# Tuning a minibinder against ThiS

An arginine on a helix of ThiS, a thiamine biosynthesis protein from Actinomycetota, offers a binder a positive charge and a long side chain rich in hydrogen-bond donors. Nearby strands and loops add aromatic and aliphatic surfaces. A 94-residue minibinder was mutated against this site, and each mutant was compared with the best design so far, called the reference. All structures and binding outcomes were computed, and none was tested by experiment.

Target sequence: MPVVRLHGPLRKLAGGGEHRLDGATVVDLLGALERARPAVAGWILDERGHVRRHLNVFVAGDYAEEDTPVADGDRVDVLQSISGGD

Starting binder sequence: NSFDELRLVLPNFVFQFEPPDDPESDEIEVVVVKLSEGGKLMVMRVKNVEEFRRGVEEFARGLSPKDRERLERELEEAERAFLEFQEERRRRRQ

Predicted complex (target, then binder):
Amino acid sequence: MPVVRLHGPLRKLAGGGEHRLDGATVVDLLGALERARPAVAGWILDERGHVRRHLNVFVAGDYAEEDTPVADGDRVDVLQSISGGD
Amino acid sequence: NSFDELRLVLPNFVFQFEPPDDPESDEIEVVVVKLSEGGKLMVMRVKNVEEFRRGVEEFARGLSPKDRERLERELEEAERAFLEFQEERRRRRQ
């Protein structure tokens, strides 16, 4: 299973930093996370199902897009964006 | 919240320090991000500044020589922030 790691405020809101979930892409995995942890629902994905622009996602340490494939055993990190324009 | 996290933003790197989920653990969770082209991220759990340095060296091995030089120039400030976070966390747990 992939592992989603949440950092900062999302970590506190979700009640923990690490979440093991199934999903074929970043957005599928994060949708599964919001369903599993209702407290974060709407804080990661917007109302149209896209990753919110103030969040950066990394798969295996590299910048990822919401449609980036996620393999079994991958670590997916969600971090607040450092620059407001990205 | 002064000790929920500390985010240090430097010219070329960001270091974020957080307590682990286990409140009894003496580890610190560190996220390091390279801001330059093709950004890189590493997460480490470390107990002290020596382990922090080793984790940063591991991160550095994946970087270009130029980015390693940049990291080296910024490392002292990152170490100071780590020690500050560790010390304040220790005070709060007493």

## V31H

Binder V31, in the third strand, rested against target H7 and L79. V31H was predicted to bind far more poorly. The mutant could not be placed on the target with confidence, so its contacts could not be read. A polar ring probably fitted badly where a small hydrophobic side chain had been.

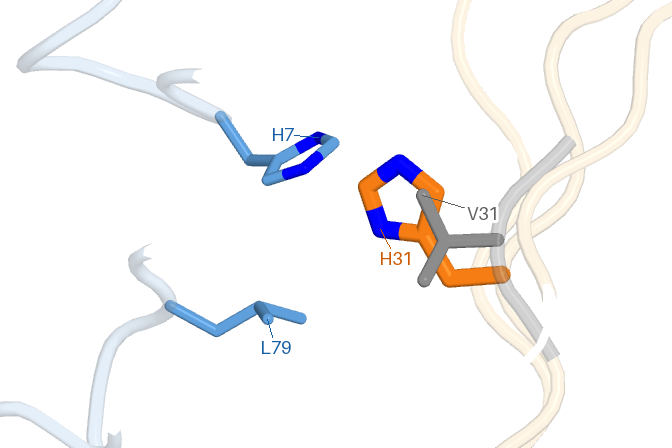
Binder mutation V31H beside target H7 and L79, with the old side chain in gray, the new one in orange and target residues in blue. These views use one predicted model apiece and draw its polar contacts as dashes; a bond that most other predictions lack is treated as absent in the text.

## E18Q

Binder E18, in the second strand, formed a salt bridge with target R11 and a hydrogen bond to the backbone of target G8. What E18Q did in the model was weaken binding. Glutamine kept the bond to G8 and added one to target H7, but lost the salt bridge. Because the two side chains are similar in shape, the missing charge was the likely cause.

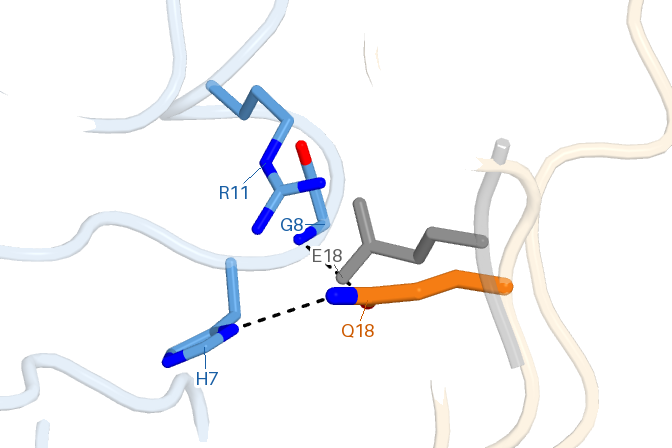
Binder mutation E18Q with target H7, G8 and R11.

## E18K

E18K reversed the charge of the same glutamate facing target R11 and G8. Here the computed consequence was much worse binding. Lysine put a positive charge close to R11. Binder R7 lost its hydrogen bond to the target Q80 backbone, binder P19 its backbone bond to R11, and binder D21 its contact with target G16. A new backbone bond between binder G39 and target Y63 did not compensate. Repulsion probably unsettled the wider interface.

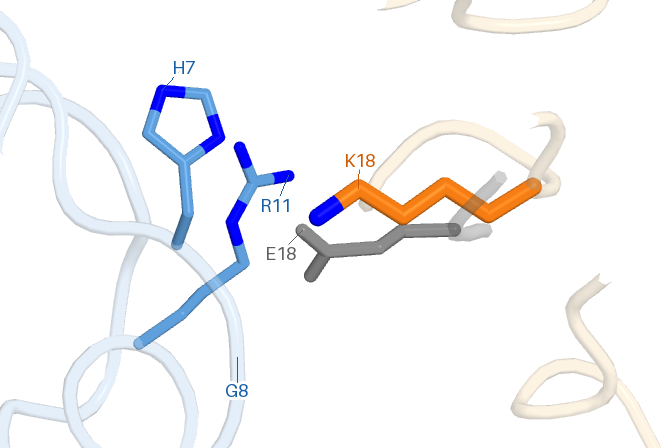
Binder mutation E18K with target H7, G8 and R11.

## V14I

Binder V14, also in the second strand, lay against I82 in a target loop. On balance, V14I left predicted binding about the same, and valine was retained. Isoleucine still touched I82, while the salt bridge from binder D4 to target K12 disappeared. A slightly larger branched side chain apparently offered little.

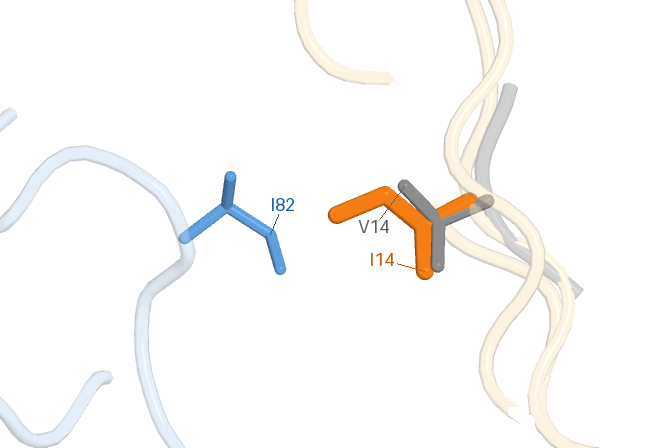
Binder mutation V14I beside target I82.

## V9G

Binder V9, in the first strand, had no consistent contact with the target. What V9G did to modelled binding was leave it essentially as it was, and the mutation was not kept. Glycine made no steady contact either, suggesting that this side chain contributed little to the interface.

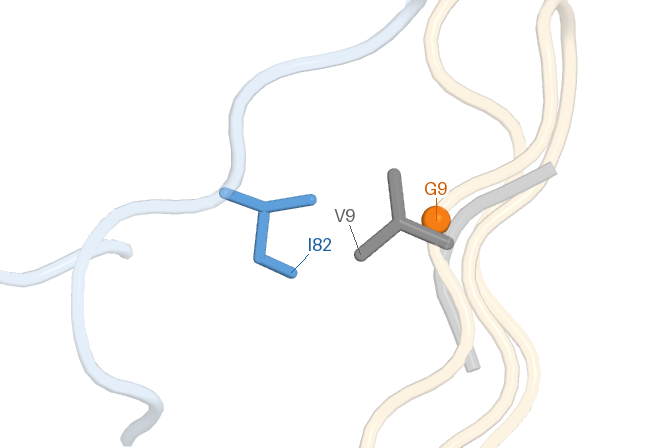
Binder mutation V9G with target I82.

## L41Y

Binder L41, in the fourth strand, nestled against target F58, G61 and D77, and its backbone was hydrogen-bonded to that of G61. With L41Y, predicted binding worsened greatly. No reliable bound arrangement emerged. The larger, rigid ring may have been impossible to accommodate while the two backbones stayed close.

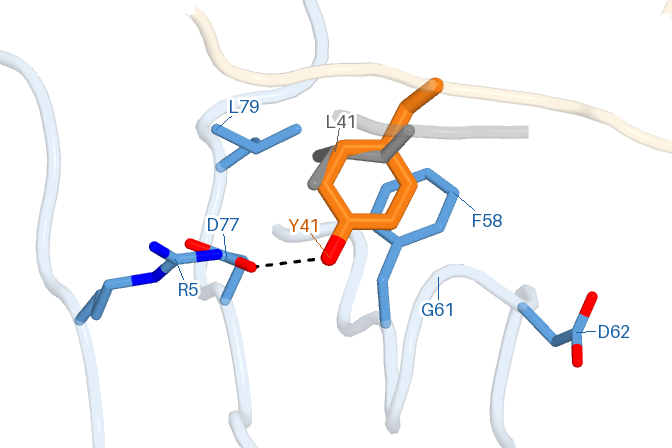
Binder mutation L41Y among target R5, F58, G61, D62, D77 and L79.

## E29W

Binder E29, in the third strand, formed another salt bridge with target R11. The net result of E29W was little change in expected binding, so the reference stood. Tryptophan spread across target H7, R11, G17 and E18, and the binder's own E18 gained a hydrogen bond to H7. Either these contacts offset the lost salt bridge, or that bridge had mattered little.

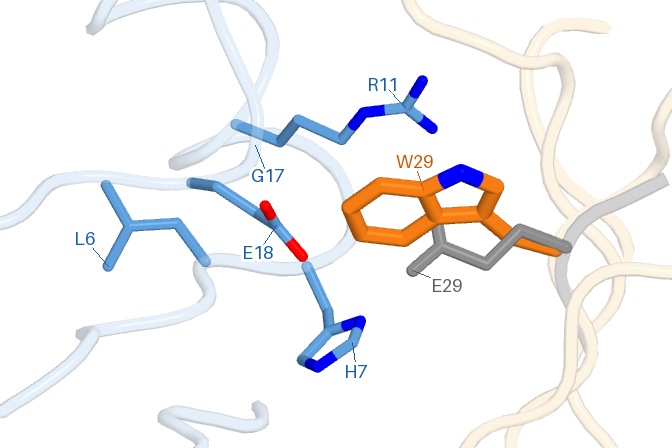
Binder mutation E29W with target L6, H7, R11, G17 and E18.

## D21S

Binder D21, in a loop, formed a salt bridge with target R11, touched target G16 and hydrogen-bonded to the backbone of target G17. The effect of D21S was to weaken predicted binding. Serine only grazed R11 and G17, although binder P20 gained a backbone hydrogen bond to R11. A short, neutral hydroxyl side chain apparently could not stand in for the carboxylate.

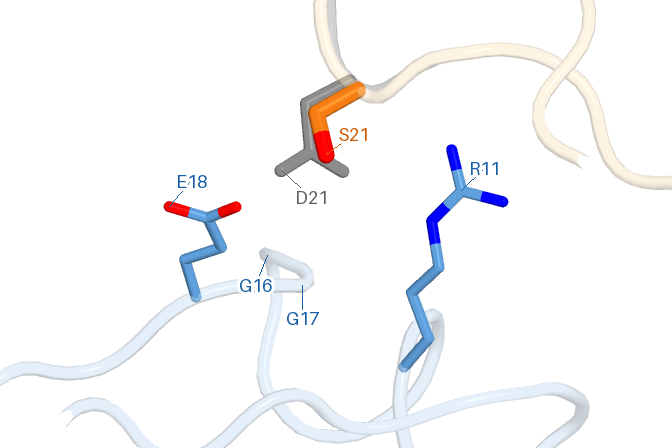
Binder mutation D21S with target R11, G16, G17 and E18.

## V14M

V14M placed methionine where the binder's valine met target I82. This time computed binding improved, and the mutant became the reference. Methionine had the same partner, I82, so the contacts alone did not explain the gain. Its longer, flexible chain may have settled against the target more closely than the β-branched valine or isoleucine could.

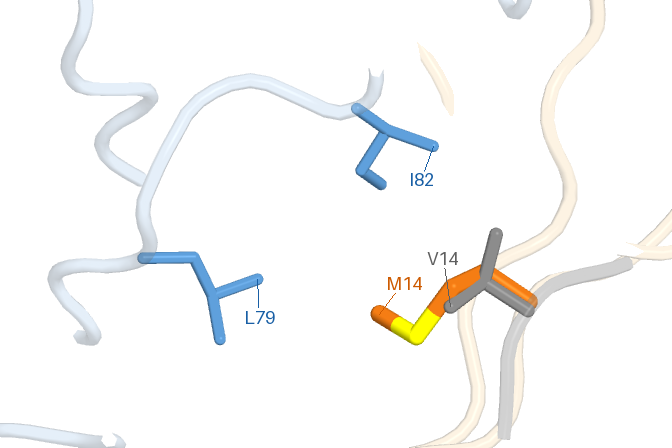
Binder mutation V14M with target L79 and I82.

## V9L

In the new reference, binder V9 was in contact with target I82. Overall, V9L left predicted binding unaffected and was set aside. Leucine, though larger, only brushed I82. Together with the glycine mutant, this suggested a tolerant position at the margin of the interface.

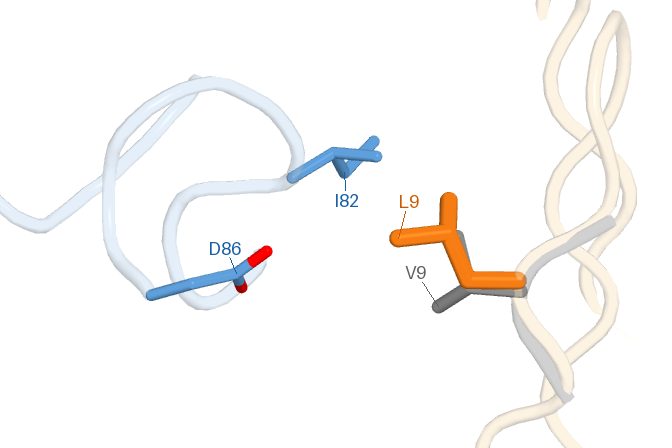
Binder mutation V9L with target I82 and D86.

## D21A

D21A removed the binder carboxylate that engaged target R11 and the G16–G17 loop. What it did to modelled binding was weaken it. Alanine kept only a faint contact with R11. Binder E18 gained a hydrogen bond to target H7, but binder L41 and V43 lost touch with target L79 and H7, respectively. As with serine, losing the charge and its hydrogen bonding was the likely cause.

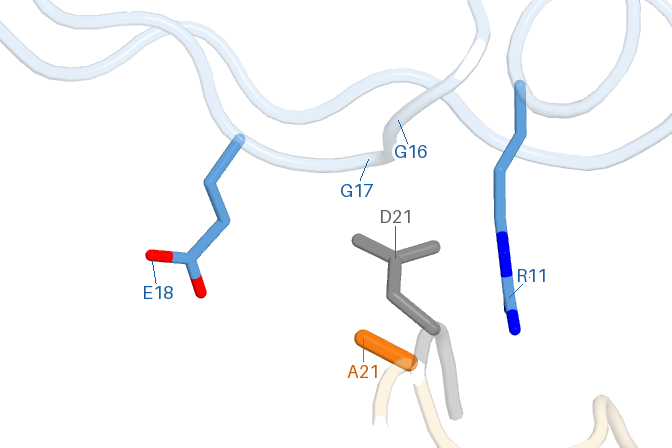
Binder mutation D21A with target R11, G16, G17 and E18.

## L35K

Binder L35, in the loop after the third strand, leaned on target I82. Under L35K, predicted binding held, and leucine stayed in the reference. Lysine also lay against I82, probably using the hydrocarbon part of its side chain while its charged tip remained in solvent.

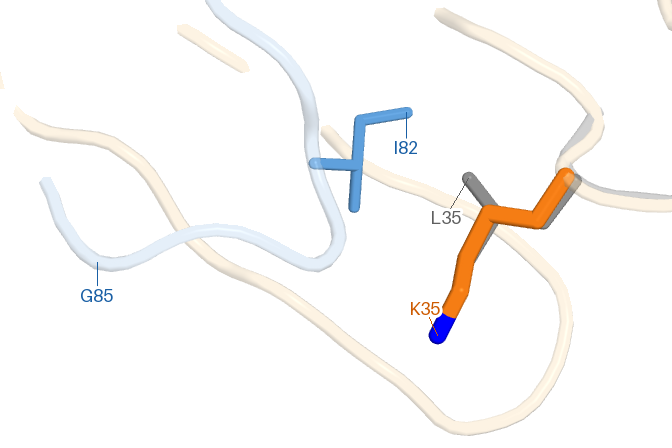
Binder mutation L35K with target I82 and G85.

## G39M

Binder G39, in the loop before the fourth strand, made only glancing contact with target G61, D62 and Y63. The upshot of G39M was improved binding in the prediction, and it joined V14M in the reference. Methionine lay against the rings of target F58 and Y63, and its backbone formed a hydrogen bond with that of Y63. It probably covered aromatic surface that glycine, lacking a side chain, had left unused.

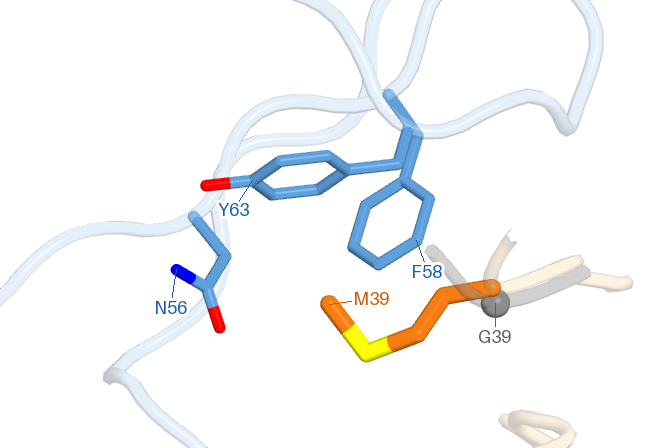
Binder mutation G39M with target N56, F58 and Y63.

## L41H

L41H replaced the binder leucine that sat against target F58, G61 and D77. What it did to computed binding was weaken it severely. Yet histidine kept those partners and the backbone bond to G61, and even added a hydrogen bond to D77. The contacts therefore did not account for the loss. Burying a polar ring may have cost more than the new bond returned, and the tyrosine mutant likewise suggested that such rings suited this spot poorly.

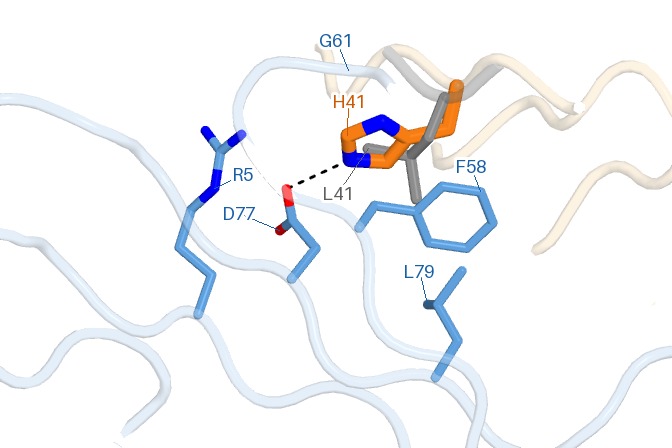
Binder mutation L41H among target R5, F58, G61, D77 and L79.

## M39W

Binder M39 now covered target F58 and Y63 and shared a backbone hydrogen bond with Y63. With M39W, expected binding held steady, so methionine was kept. Tryptophan touched both rings and reached target I82, but the backbone bond was lost. Binder E18 also gained a hydrogen bond to target H7. Gains and losses may have balanced, with hydrophobic cover of the rings the feature common to both side chains.

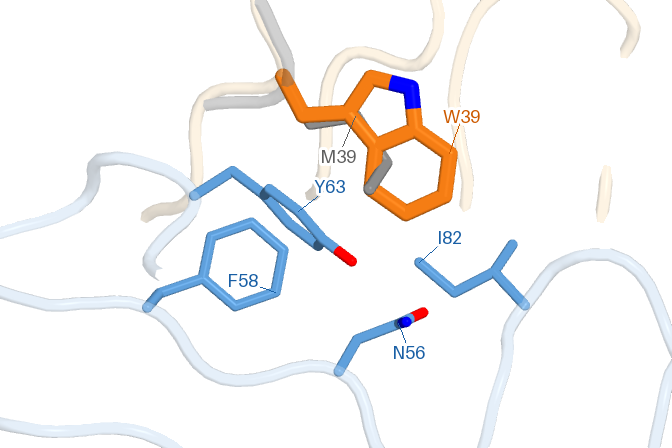
Binder mutation M39W with target N56, F58, Y63 and I82.

## L35Q

L35Q put a neutral amide in place of the binder leucine touching target I82. In sum, predicted binding was about the same, and the reference was unchanged. Glutamine maintained the contact, and binder E18 gained packing against target R11. As with lysine, a side chain with a polar tip seemed to supply enough nonpolar surface.

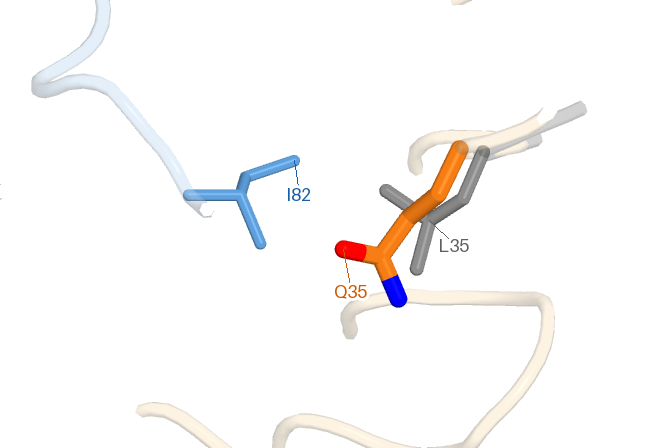
Binder mutation L35Q beside target I82.

## E18V

In this reference, binder E18 rested against target H7 as well as bonding to the G8 backbone and pairing with R11. The effect of E18V was to weaken modelled binding. Valine scarcely reached R11. Binder P19 lost its backbone bond to R11, and binder D21 lost its hold on target G16 and G17. The glutamate had probably helped to position the adjoining loop, and no substitute tried had its negative charge.

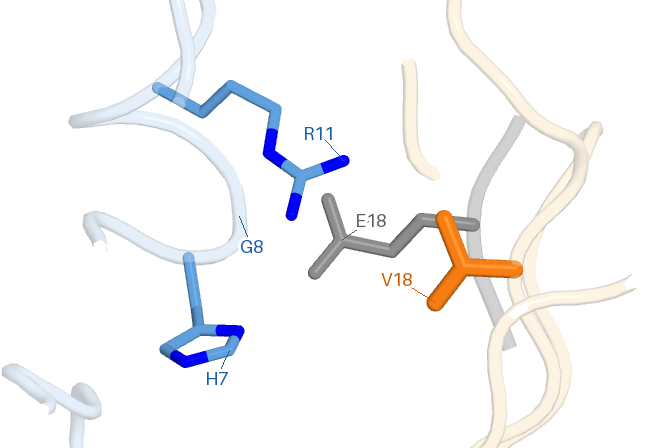
Binder mutation E18V with target H7, G8 and R11.

## The resulting design

The best design was V14M+G39M. Its interface was modelled with confidence, and it was predicted to bind far better than the starting design.

Final binder sequence: NSFDELRLVLPNFMFQFEPPDDPESDEIEVVVVKLSEGMKLMVMRVKNVEEFRRGVEEFARGLSPKDRERLERELEEAERAFLEFQEERRRRRQ

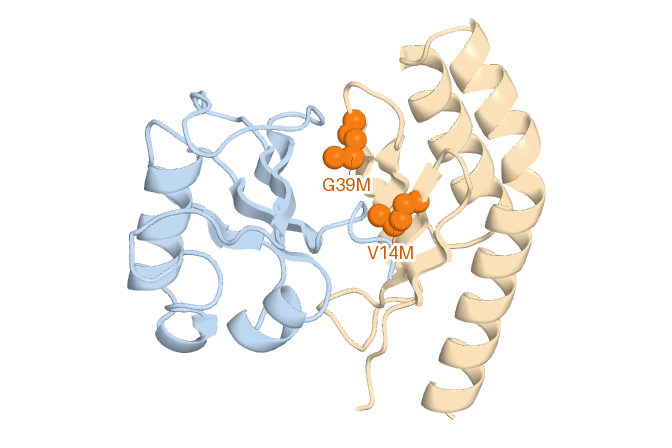
The whole final complex, with the target in pale blue, the binder in pale orange and the side chains changed by V14M+G39M as orange spheres.

## What ThiS wants from a binder

The predictions favored acidic side chains at binder positions 18 and 21, where they paired with target R11 and hydrogen-bonded to the backbone of target G8 and G17. Neutral replacements fared worse at both, and a positive charge at 18 fared far worse. The salt bridge from binder position 29 appeared dispensable.

They also favored aliphatic side chains at the center: valine at binder position 31 against target H7 and L79, and leucine at 41 against target F58, G61 and D77. Polar rings were the substitutions to avoid there, even when one added a hydrogen bond.

The predicted gains came from methionine at binder position 14, against target I82, and at 39, over target F58 and Y63, where tryptophan served about as well. Binder positions 9 and 35 tolerated the changes tried. The remaining interface went untested by mutation: binder R7 bonded to the backbone of target Q80 and S81, binder V33 touched target F58 and I82, binder V43 touched target R5 and H7, and binder K40 and R45 formed salt bridges with target D62 and E18, respectively.